# A helical minibinder against a stress-response A/B barrel protein

The target, a stress-response A/B barrel domain-containing protein from Agaricomycetes: MSPITRFVAFKYKPTVTEEEKKAAIQGLLDLYALKSEYVSDVQVGKNNNGEGYSKGFDVAFSVKFRSVEDRDKFNPDADHITYGMSVIPIVEDLMVYDFVNGEY

The starting binder, 81 residues long: MKETEKLARFIEFILEQAEKELEEDKDDGEELLKSIKKILDIIESMMEEKTDEEELKQLSGIYKKAKGVYEKLLKEYKKKQ

This is the structural model for those sequences.
Amino acid sequence: MSPITRFVAFKYKPTVTEEEKKAAIQGLLDLYALKSEYVSDVQVGKNNNGEGYSKGFDVAFSVKFRSVEDRDKFNPDADHITYGMSVIPIVEDLMVYDFVNGEY
Amino acid sequence: MKETEKLARFIEFILEQAEKELEEDKDDGEELLKSIKKILDIIESMMEEKTDEEELKQLSGIYKKAKGVYEKLLKEYKKKQ
């Protein structure tokens, strides 16, 4: 089965504090560590592109699922739901893309 | 987009995934039940906090959807017992 790459980006609400941003990132890292059975190759970072095409997004993440089956088990996972519910109130916008490397 | 709208989209996606797994008869019903139960509990808590009529209507709508999926999963899980 082909691995799935998930790309995620957050745009924080203007009222979100640095402490809340830090907690959101730590929560993400903790979630993916807890679910390492399904997900690997976790990378996260603050946007540092100066070209002007970032649409105001602040932070991006990438992860890999071994297969569609693992991704589909992760999506309804209770810990994933808890994390997602904690993030929705602090974002102005979010973007999620799933893709297989090399499929155009 | 409003907080409750983003929440509804996230929950609807989860419910679609759960129904797909139910149709495919995958052996993960207990975990799905836990997940949907968590969604129900969170929506109930939010409805207790919200006073805005539009937000409450949207939460009530998605709650009904989630409860329907939960009851289907519970019925299928009991058959396997």
């Amino acid at each position: 089965m082909s691995p799935i790459t998930r790309f995620v980006a957050f745009k924080y609400k203007p009222t979100v504090t640095e402490e809340e941003k830090k907690a959101a990132i730590q929560g993400l890292l903790d979630l993916y560590a807890l679910k390492s059975e399904y997900v690997s190759d976790v990378q996260v970072g603050k946007n540092n592109n100066g070209e002007g095409y970032s649409k105001g997004f602040d932070v991006a993440f990438s992860v890999k699922f071994r297969s569609v089956e693992d991704r589909d088990k992760f999506n309804p996972d209770a810990d994933h739901i808890t994390y997602g519910m904690s993030v929705i109130p602090i974002v102005e916008d979010l973007m999620v893309y799933d893709f297989v490397n090399g499929e155009y | 987009m409003k907080e409750t709208e983003k929440l509804a989209r996230f929950i609807e996606f989860i419910l679609e995934q759960a129904e797909k797994e139910l149709e495919e008869d995958k052996d993960d019903g207990e975990e799905l039940l836990k997940s949907i139960k968590k969604i129900l509990d969170i929506i109930e808590s939010m409805m207790e906090e919200k006073t805005d009529e539009e937000e409450l209507k949207q939460l009530s709508g998605i709650y009904k959807k989630a409860k329907g999926v939960y009851e289907k999963l519970l019925k299928e899980y009991k058959k396997k017992q």

The site centred on a target helix bearing I81, G84, M85 and I88, flanked by a loop containing P76 and a strand containing E92 to L94. Binder helices 1 and 2 lay against it. All structures were computed, and every verdict on binding came from a predicted rating of the interface, not a measurement. Each mutant was made from the template, the best design so far, and substituted positions always belong to the binder.

## Helix 1 across the site

The first mutant combined K to F at position 6 with F to W at position 10. K6 had grazed the target strand, while F10 had rested on target H80, I81, G84, M85 and I88. Predicted affinity was about the same, and the template was kept. F6 still only grazed the strand, W10 lost target M85, and binder E3 left target P89. The larger rings apparently added little useful packing.

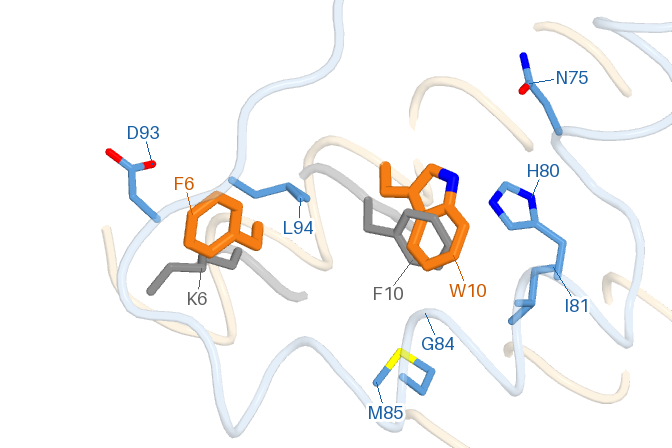
K to F at position 6 and F to W at position 10, with old side chains gray, new ones orange, and target residues including I81, M85 and L94 blue. Here and below, any dashes link polar atoms that lie close in one sampled model; only those that persist from model to model count as bonds in the text.

E to Q at position 21 altered a residue lightly touching target D72, K73 and P76. Predicted affinity rose, and the mutant became the template. Q21 hydrogen-bonded to the backbone of target D72. An amide can donate a hydrogen bond where a carboxylate cannot, and removing negative charge near an aspartate probably helped too.

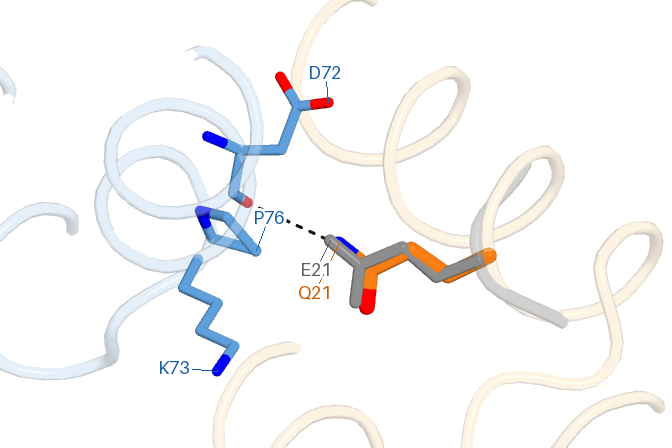
E to Q at position 21, beside target D72, K73 and P76.

Next came F to Q at position 10, Q to E at position 17 and K to N at position 38. F10 had covered the central patch, Q17 had brushed target D72 and N75, and K38 had skimmed target I81 and T82. This mutant was predicted to bind far worse and was dropped. It could not be placed reliably on the target. Losing the aromatic ring was a plausible but unisolated cause.

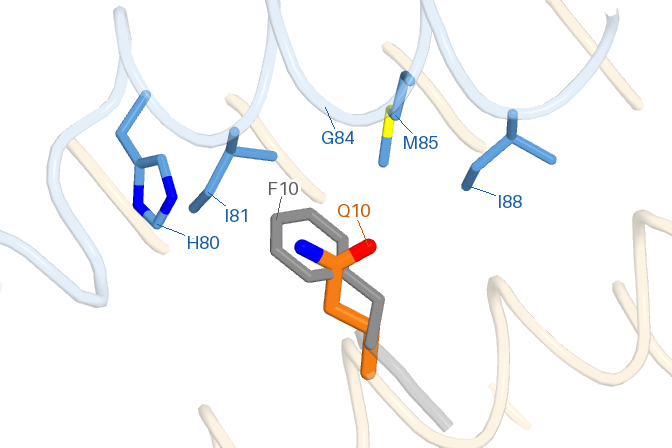
F to Q at position 10, with target H80, I81, G84, M85 and I88.

## The patch around target I81 and M85

T to V at position 4 accompanied I to V at position 39. T4 had lacked a steady partner, and I39 had leaned on target I81. The pair was predicted to bind better and was carried forward. V4 stayed out of contact and V39 kept target I81, while binder Q17 gained packing against target N75 and P76 and a hydrogen bond to N75. The helices may have settled into a closer fit.

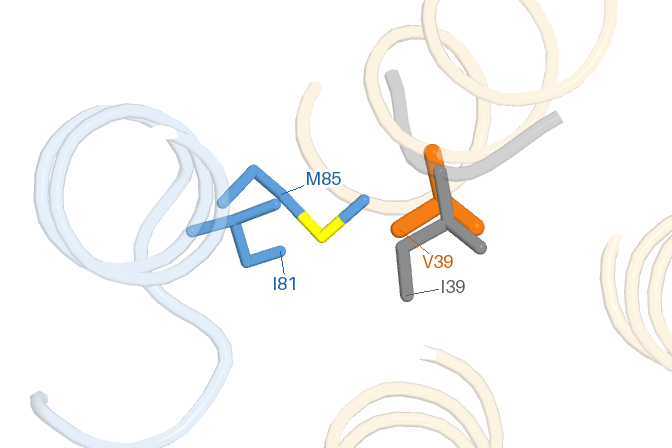
I to V at position 39, near target I81 and M85.

Another mutant carried E to V at position 3, F to M at position 10 and K to H at position 38. E3 had formed a salt bridge with target K13 and touched target P89, F10 had occupied the central patch, and K38 had met target A78. Predicted affinity fell sharply, so the template stood. No dependable bound arrangement emerged. Losing the ring, the salt bridge or both could have been responsible.

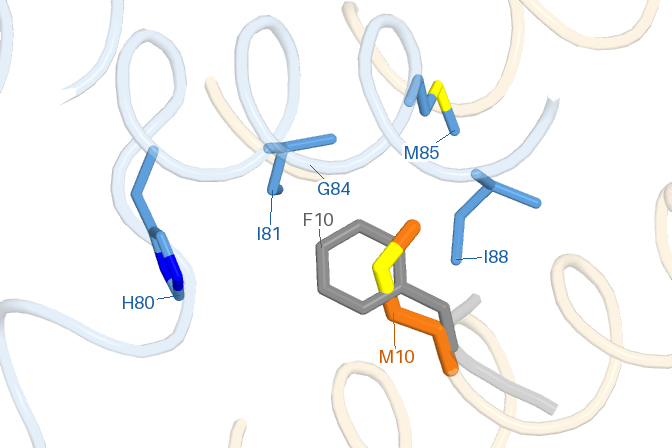
F to M at position 10, with target H80, I81, G84, M85 and I88.

I to F at position 42 changed a helix 2 residue lying against target M85. Predicted affinity rose, and F42 entered the template. It retained the same partner, so the gain probably reflected fit: aromatic rings pair well with the polarizable sulfur of methionine.

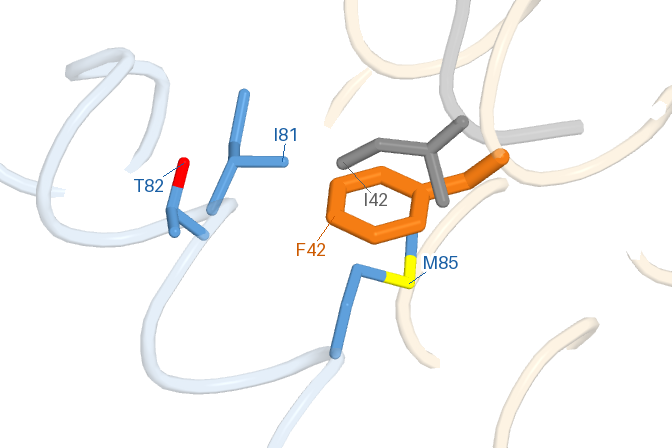
I to F at position 42, beside target I81, T82 and M85.

M to P at position 1, I to A at position 11 and K to S at position 26 came together. M1 had grazed target E92, I11 had contacted target M85, and K26 had brushed target E69. The mutant was predicted to bind worse and was set aside. None of the new residues held a steady contact, and binder E3 lost its salt bridge, although binder K6 gained target V91. Thinner packing around target M85 may have contributed.

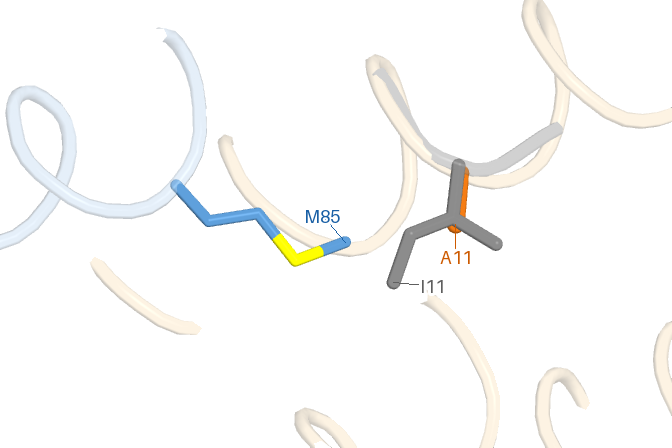
I to A at position 11, near target M85.

## The target strand and the P76 loop

The next substitutions were K to M at position 6, M to L at position 47 and K to E at position 78. Only K6 had made steady contact, with target I88 and L94. Predicted affinity rose, and all three were retained. M6 lay against target V91, E92 and L94, while the other two remained without partners. An uncharged, flexible chain plausibly suited this partly hydrophobic edge, though its share was not isolated.

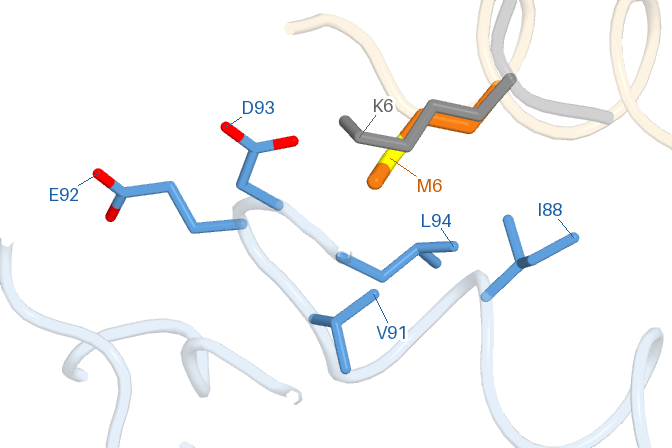
K to M at position 6, with target I88, V91, E92 and L94.

One mutant joined E to I at position 3, Q to I at position 17, K to Q at position 38 and F to W at position 42. E3 had paired with target K13, Q17 had hydrogen-bonded to target N75, and K38 and F42 had touched target A78 and M85, respectively. A large fall in predicted affinity left the template unchanged. The salt bridge and hydrogen bond vanished, and binder I11 left target M85. Q38 hydrogen-bonded to target T82 and W42 reached target I88, seemingly too little compensation.

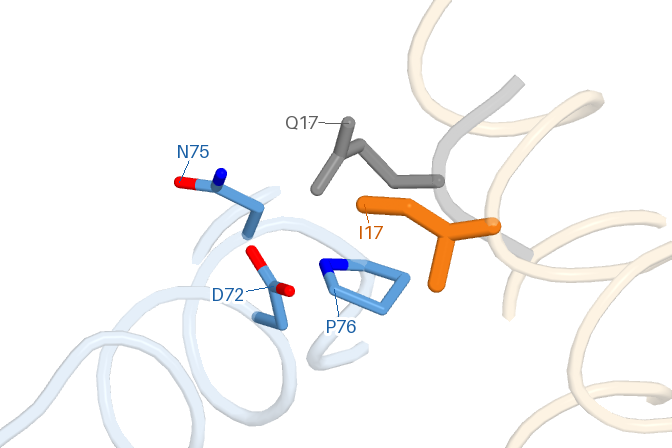
Q to I at position 17, beside target D72, N75 and P76.

I to Y at position 14 replaced a side chain resting on target P76 and I81. The mutant was predicted to bind far worse and was discarded. Y14 kept both partners, but binder F10 lost target H80, binder I11 lost target M85, and binder Q17 lost its hydrogen bond. The bulkier ring probably pushed the surfaces apart.

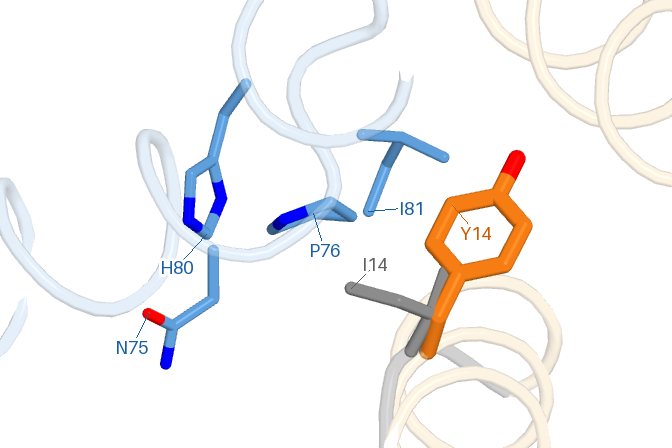
I to Y at position 14, among target N75, P76, H80 and I81.

## Helix 2 beside target A78

K to E at position 34 reversed a charge that had scarcely reached target A78. Predicted affinity held roughly level, and K34 stayed. E34 did settle against target A78, but charge seemed to matter little here.

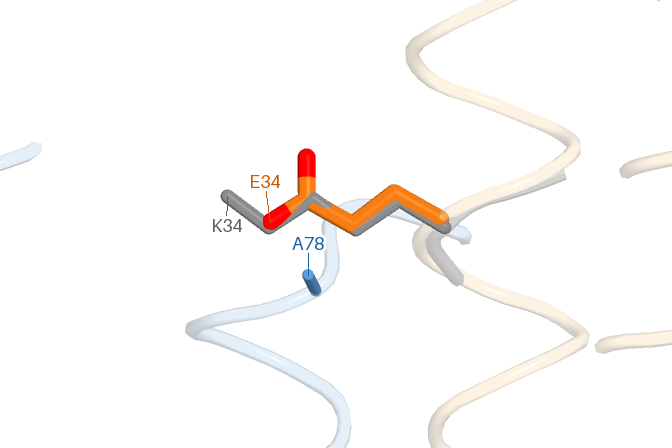
K to E at position 34, next to target A78.

E to N at position 3 and L to M at position 7 came with L to T at position 32 and K to R at position 34. On the target, E3 had engaged K13 and P89, L7 had met I88, L32 had met P76, and K34 had grazed A78. Predicted affinity fell, and none was adopted. N3 hydrogen-bonded to target K13 and the P89 backbone, and M7 added target M85 and P89, but T32 and R34 made no lasting contact. Binder E31 also approached target D77. That repulsion, with the lost salt bridge and leucine packing, may have outweighed the gains.

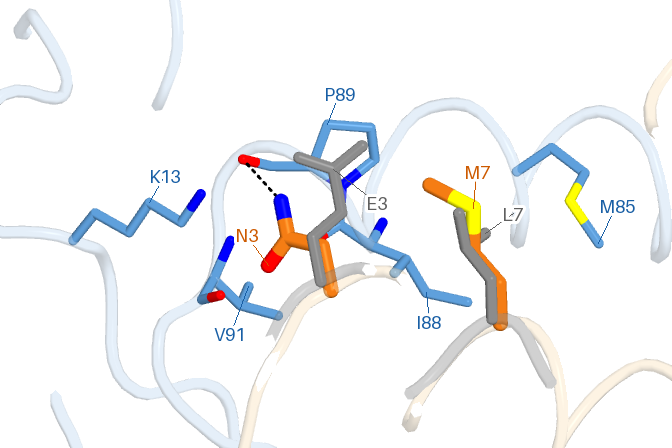
E to N at position 3 and L to M at position 7, with target K13, M85, I88 and P89.

S to I at position 35 replaced a serine hydrogen-bonded to the target backbone at P76 and A78. Predicted affinity fell steeply, so S35 remained. I35 touched target A78 and I81 without those bonds, while binder F10, I11 and I14 lost target H80, M85 and P76, respectively. A branched hydrocarbon likely crowded a space suited to a small hydroxyl.

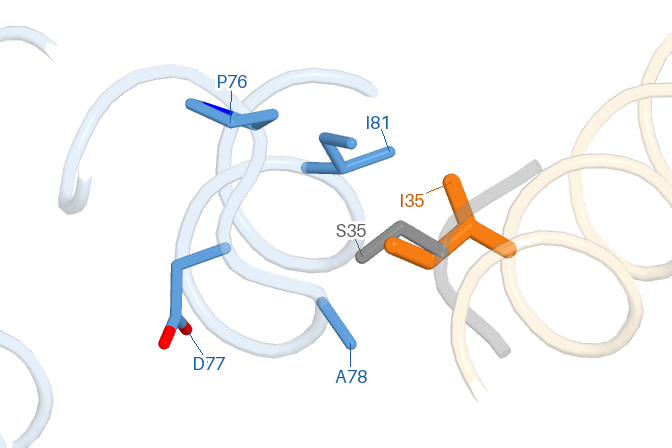
S to I at position 35, beside target P76, D77, A78 and I81.

## The binder loops and the rim

K to S at position 2, D to L at position 27 and K to T at position 38 followed. Only K38 had a steady partner, target A78. With predicted affinity essentially unchanged, the template was kept. S2 stayed free, L27 reached target K73 and T38 met target I81, while binder L32 left target P76. Gains and losses may have cancelled.

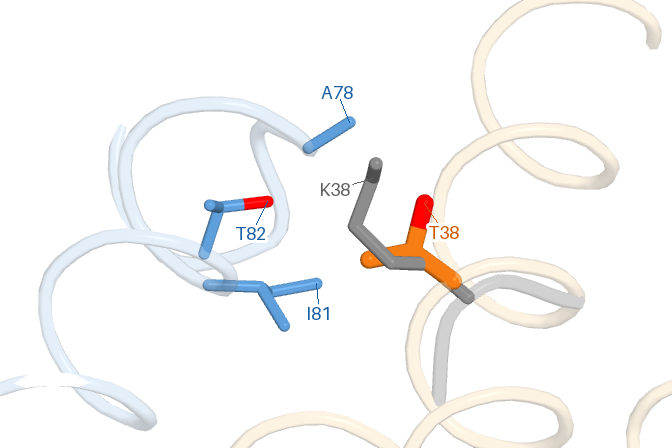
K to T at position 38, near target A78, I81 and T82.

M to N at position 1 changed the terminal residue, which had brushed target E92. The mutant was predicted to bind about equally well and was not retained. N1 had no steady partner, suggesting that this side chain contributed little.

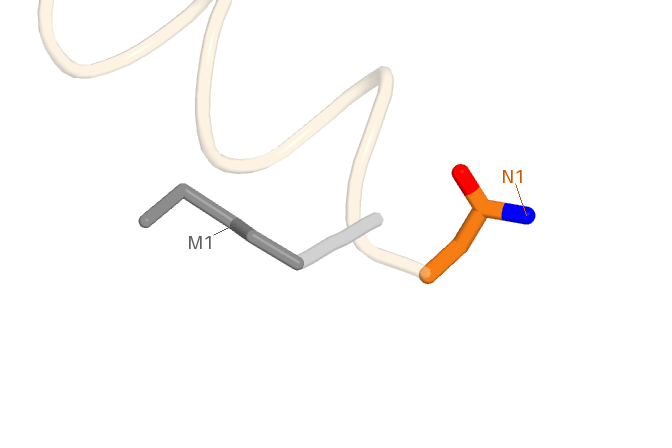
M to N at position 1, with the old binder laid onto the new pose and no target residue close enough to draw.

A mutant then combined L to M at position 7, A to L at position 18, D to L at position 27 and E to D at position 55. L7 had touched target I88 and A18 had grazed target P76; the others had lacked steady contacts. Predicted affinity rose, making this the template. M7 spanned target M85, I88 and P89, L18 met target P76, L27 met target K73, and D55 stayed free. Binder M6, F42 and M46 gained packing, while binder L32 left target P76. Since M7 and L27 had appeared in mutants that brought no gain, L18 was a plausible contributor, perhaps by taking over from L32.

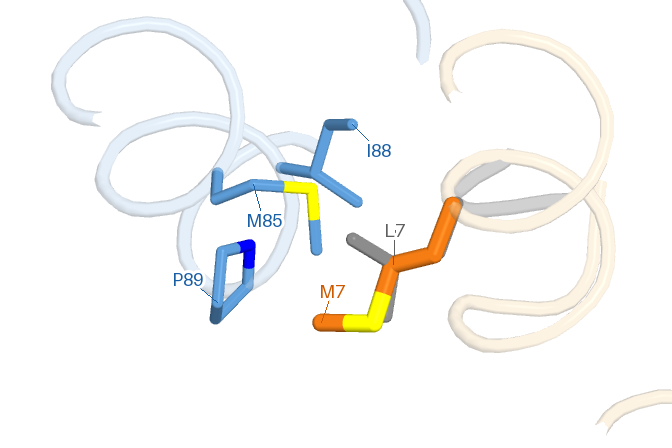
L to M at position 7, with target M85, I88 and P89.

K to T at position 38, M to Y at position 46 and E to D at position 76 were made together. K38 now lay on target I81 and M46 on target M85, while binder E76 had no steady partner. The mutant was predicted to bind better and was adopted. T38 and Y46 kept those partners and D76 stayed free, while binder M7 lost target P89 and binder I11 lost target M85. The contacts did not explain the gain, though another ring beside methionine may have helped.

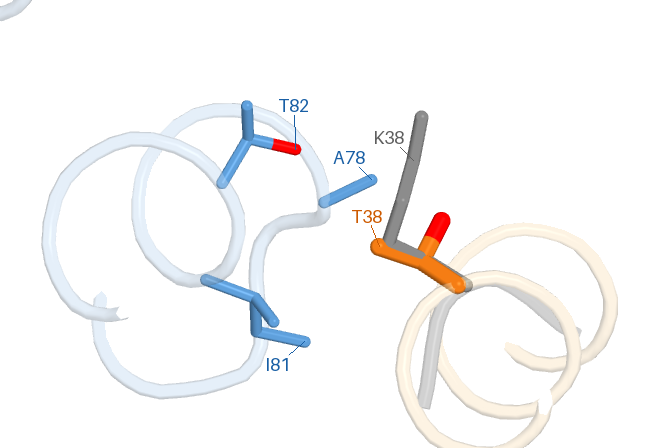
K to T at position 38, beside target A78, I81 and T82.

## The whole interface

That last mutant was the best overall, with a confidently modelled interface, and was predicted to bind far better than the start: MKEVEMMARFIEFILEQLEKQLEEDKLDGEELLKSIKTVLDFIESYLEEKTDEEDLKQLSGIYKKAKGVYEKLLKDYEKKQ

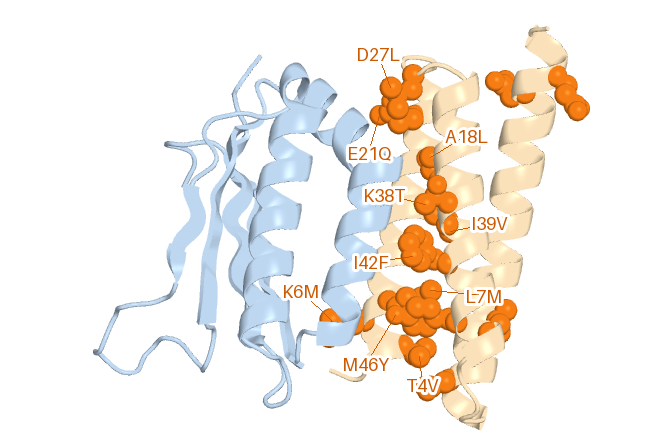
The final complex, target pale blue and binder pale orange, with side chains that differ from the start as orange spheres.

The predictions favored close hydrophobic cover of target I81, M85 and I88: phenylalanine at binder positions 10 and 42, with compact aliphatic chains at 14 and 39. Methionines at 6 and 7, leucine at 18 and tyrosine at 46 extended the packing, though each was supported only in combination.

Around this core, they favored specific polar partners: binder E3 for target K13, binder Q17 for target N75, and binder Q21 and S35 for the target backbone. Positions 1 and 34 tolerated the single substitutions tried. The clearest things to avoid were a bulky ring at 14 and a branched hydrophobe at 35. Predicted affinity also fell in every mutant that removed the aromatic ring at 10 or the acid at 3, always alongside other substitutions.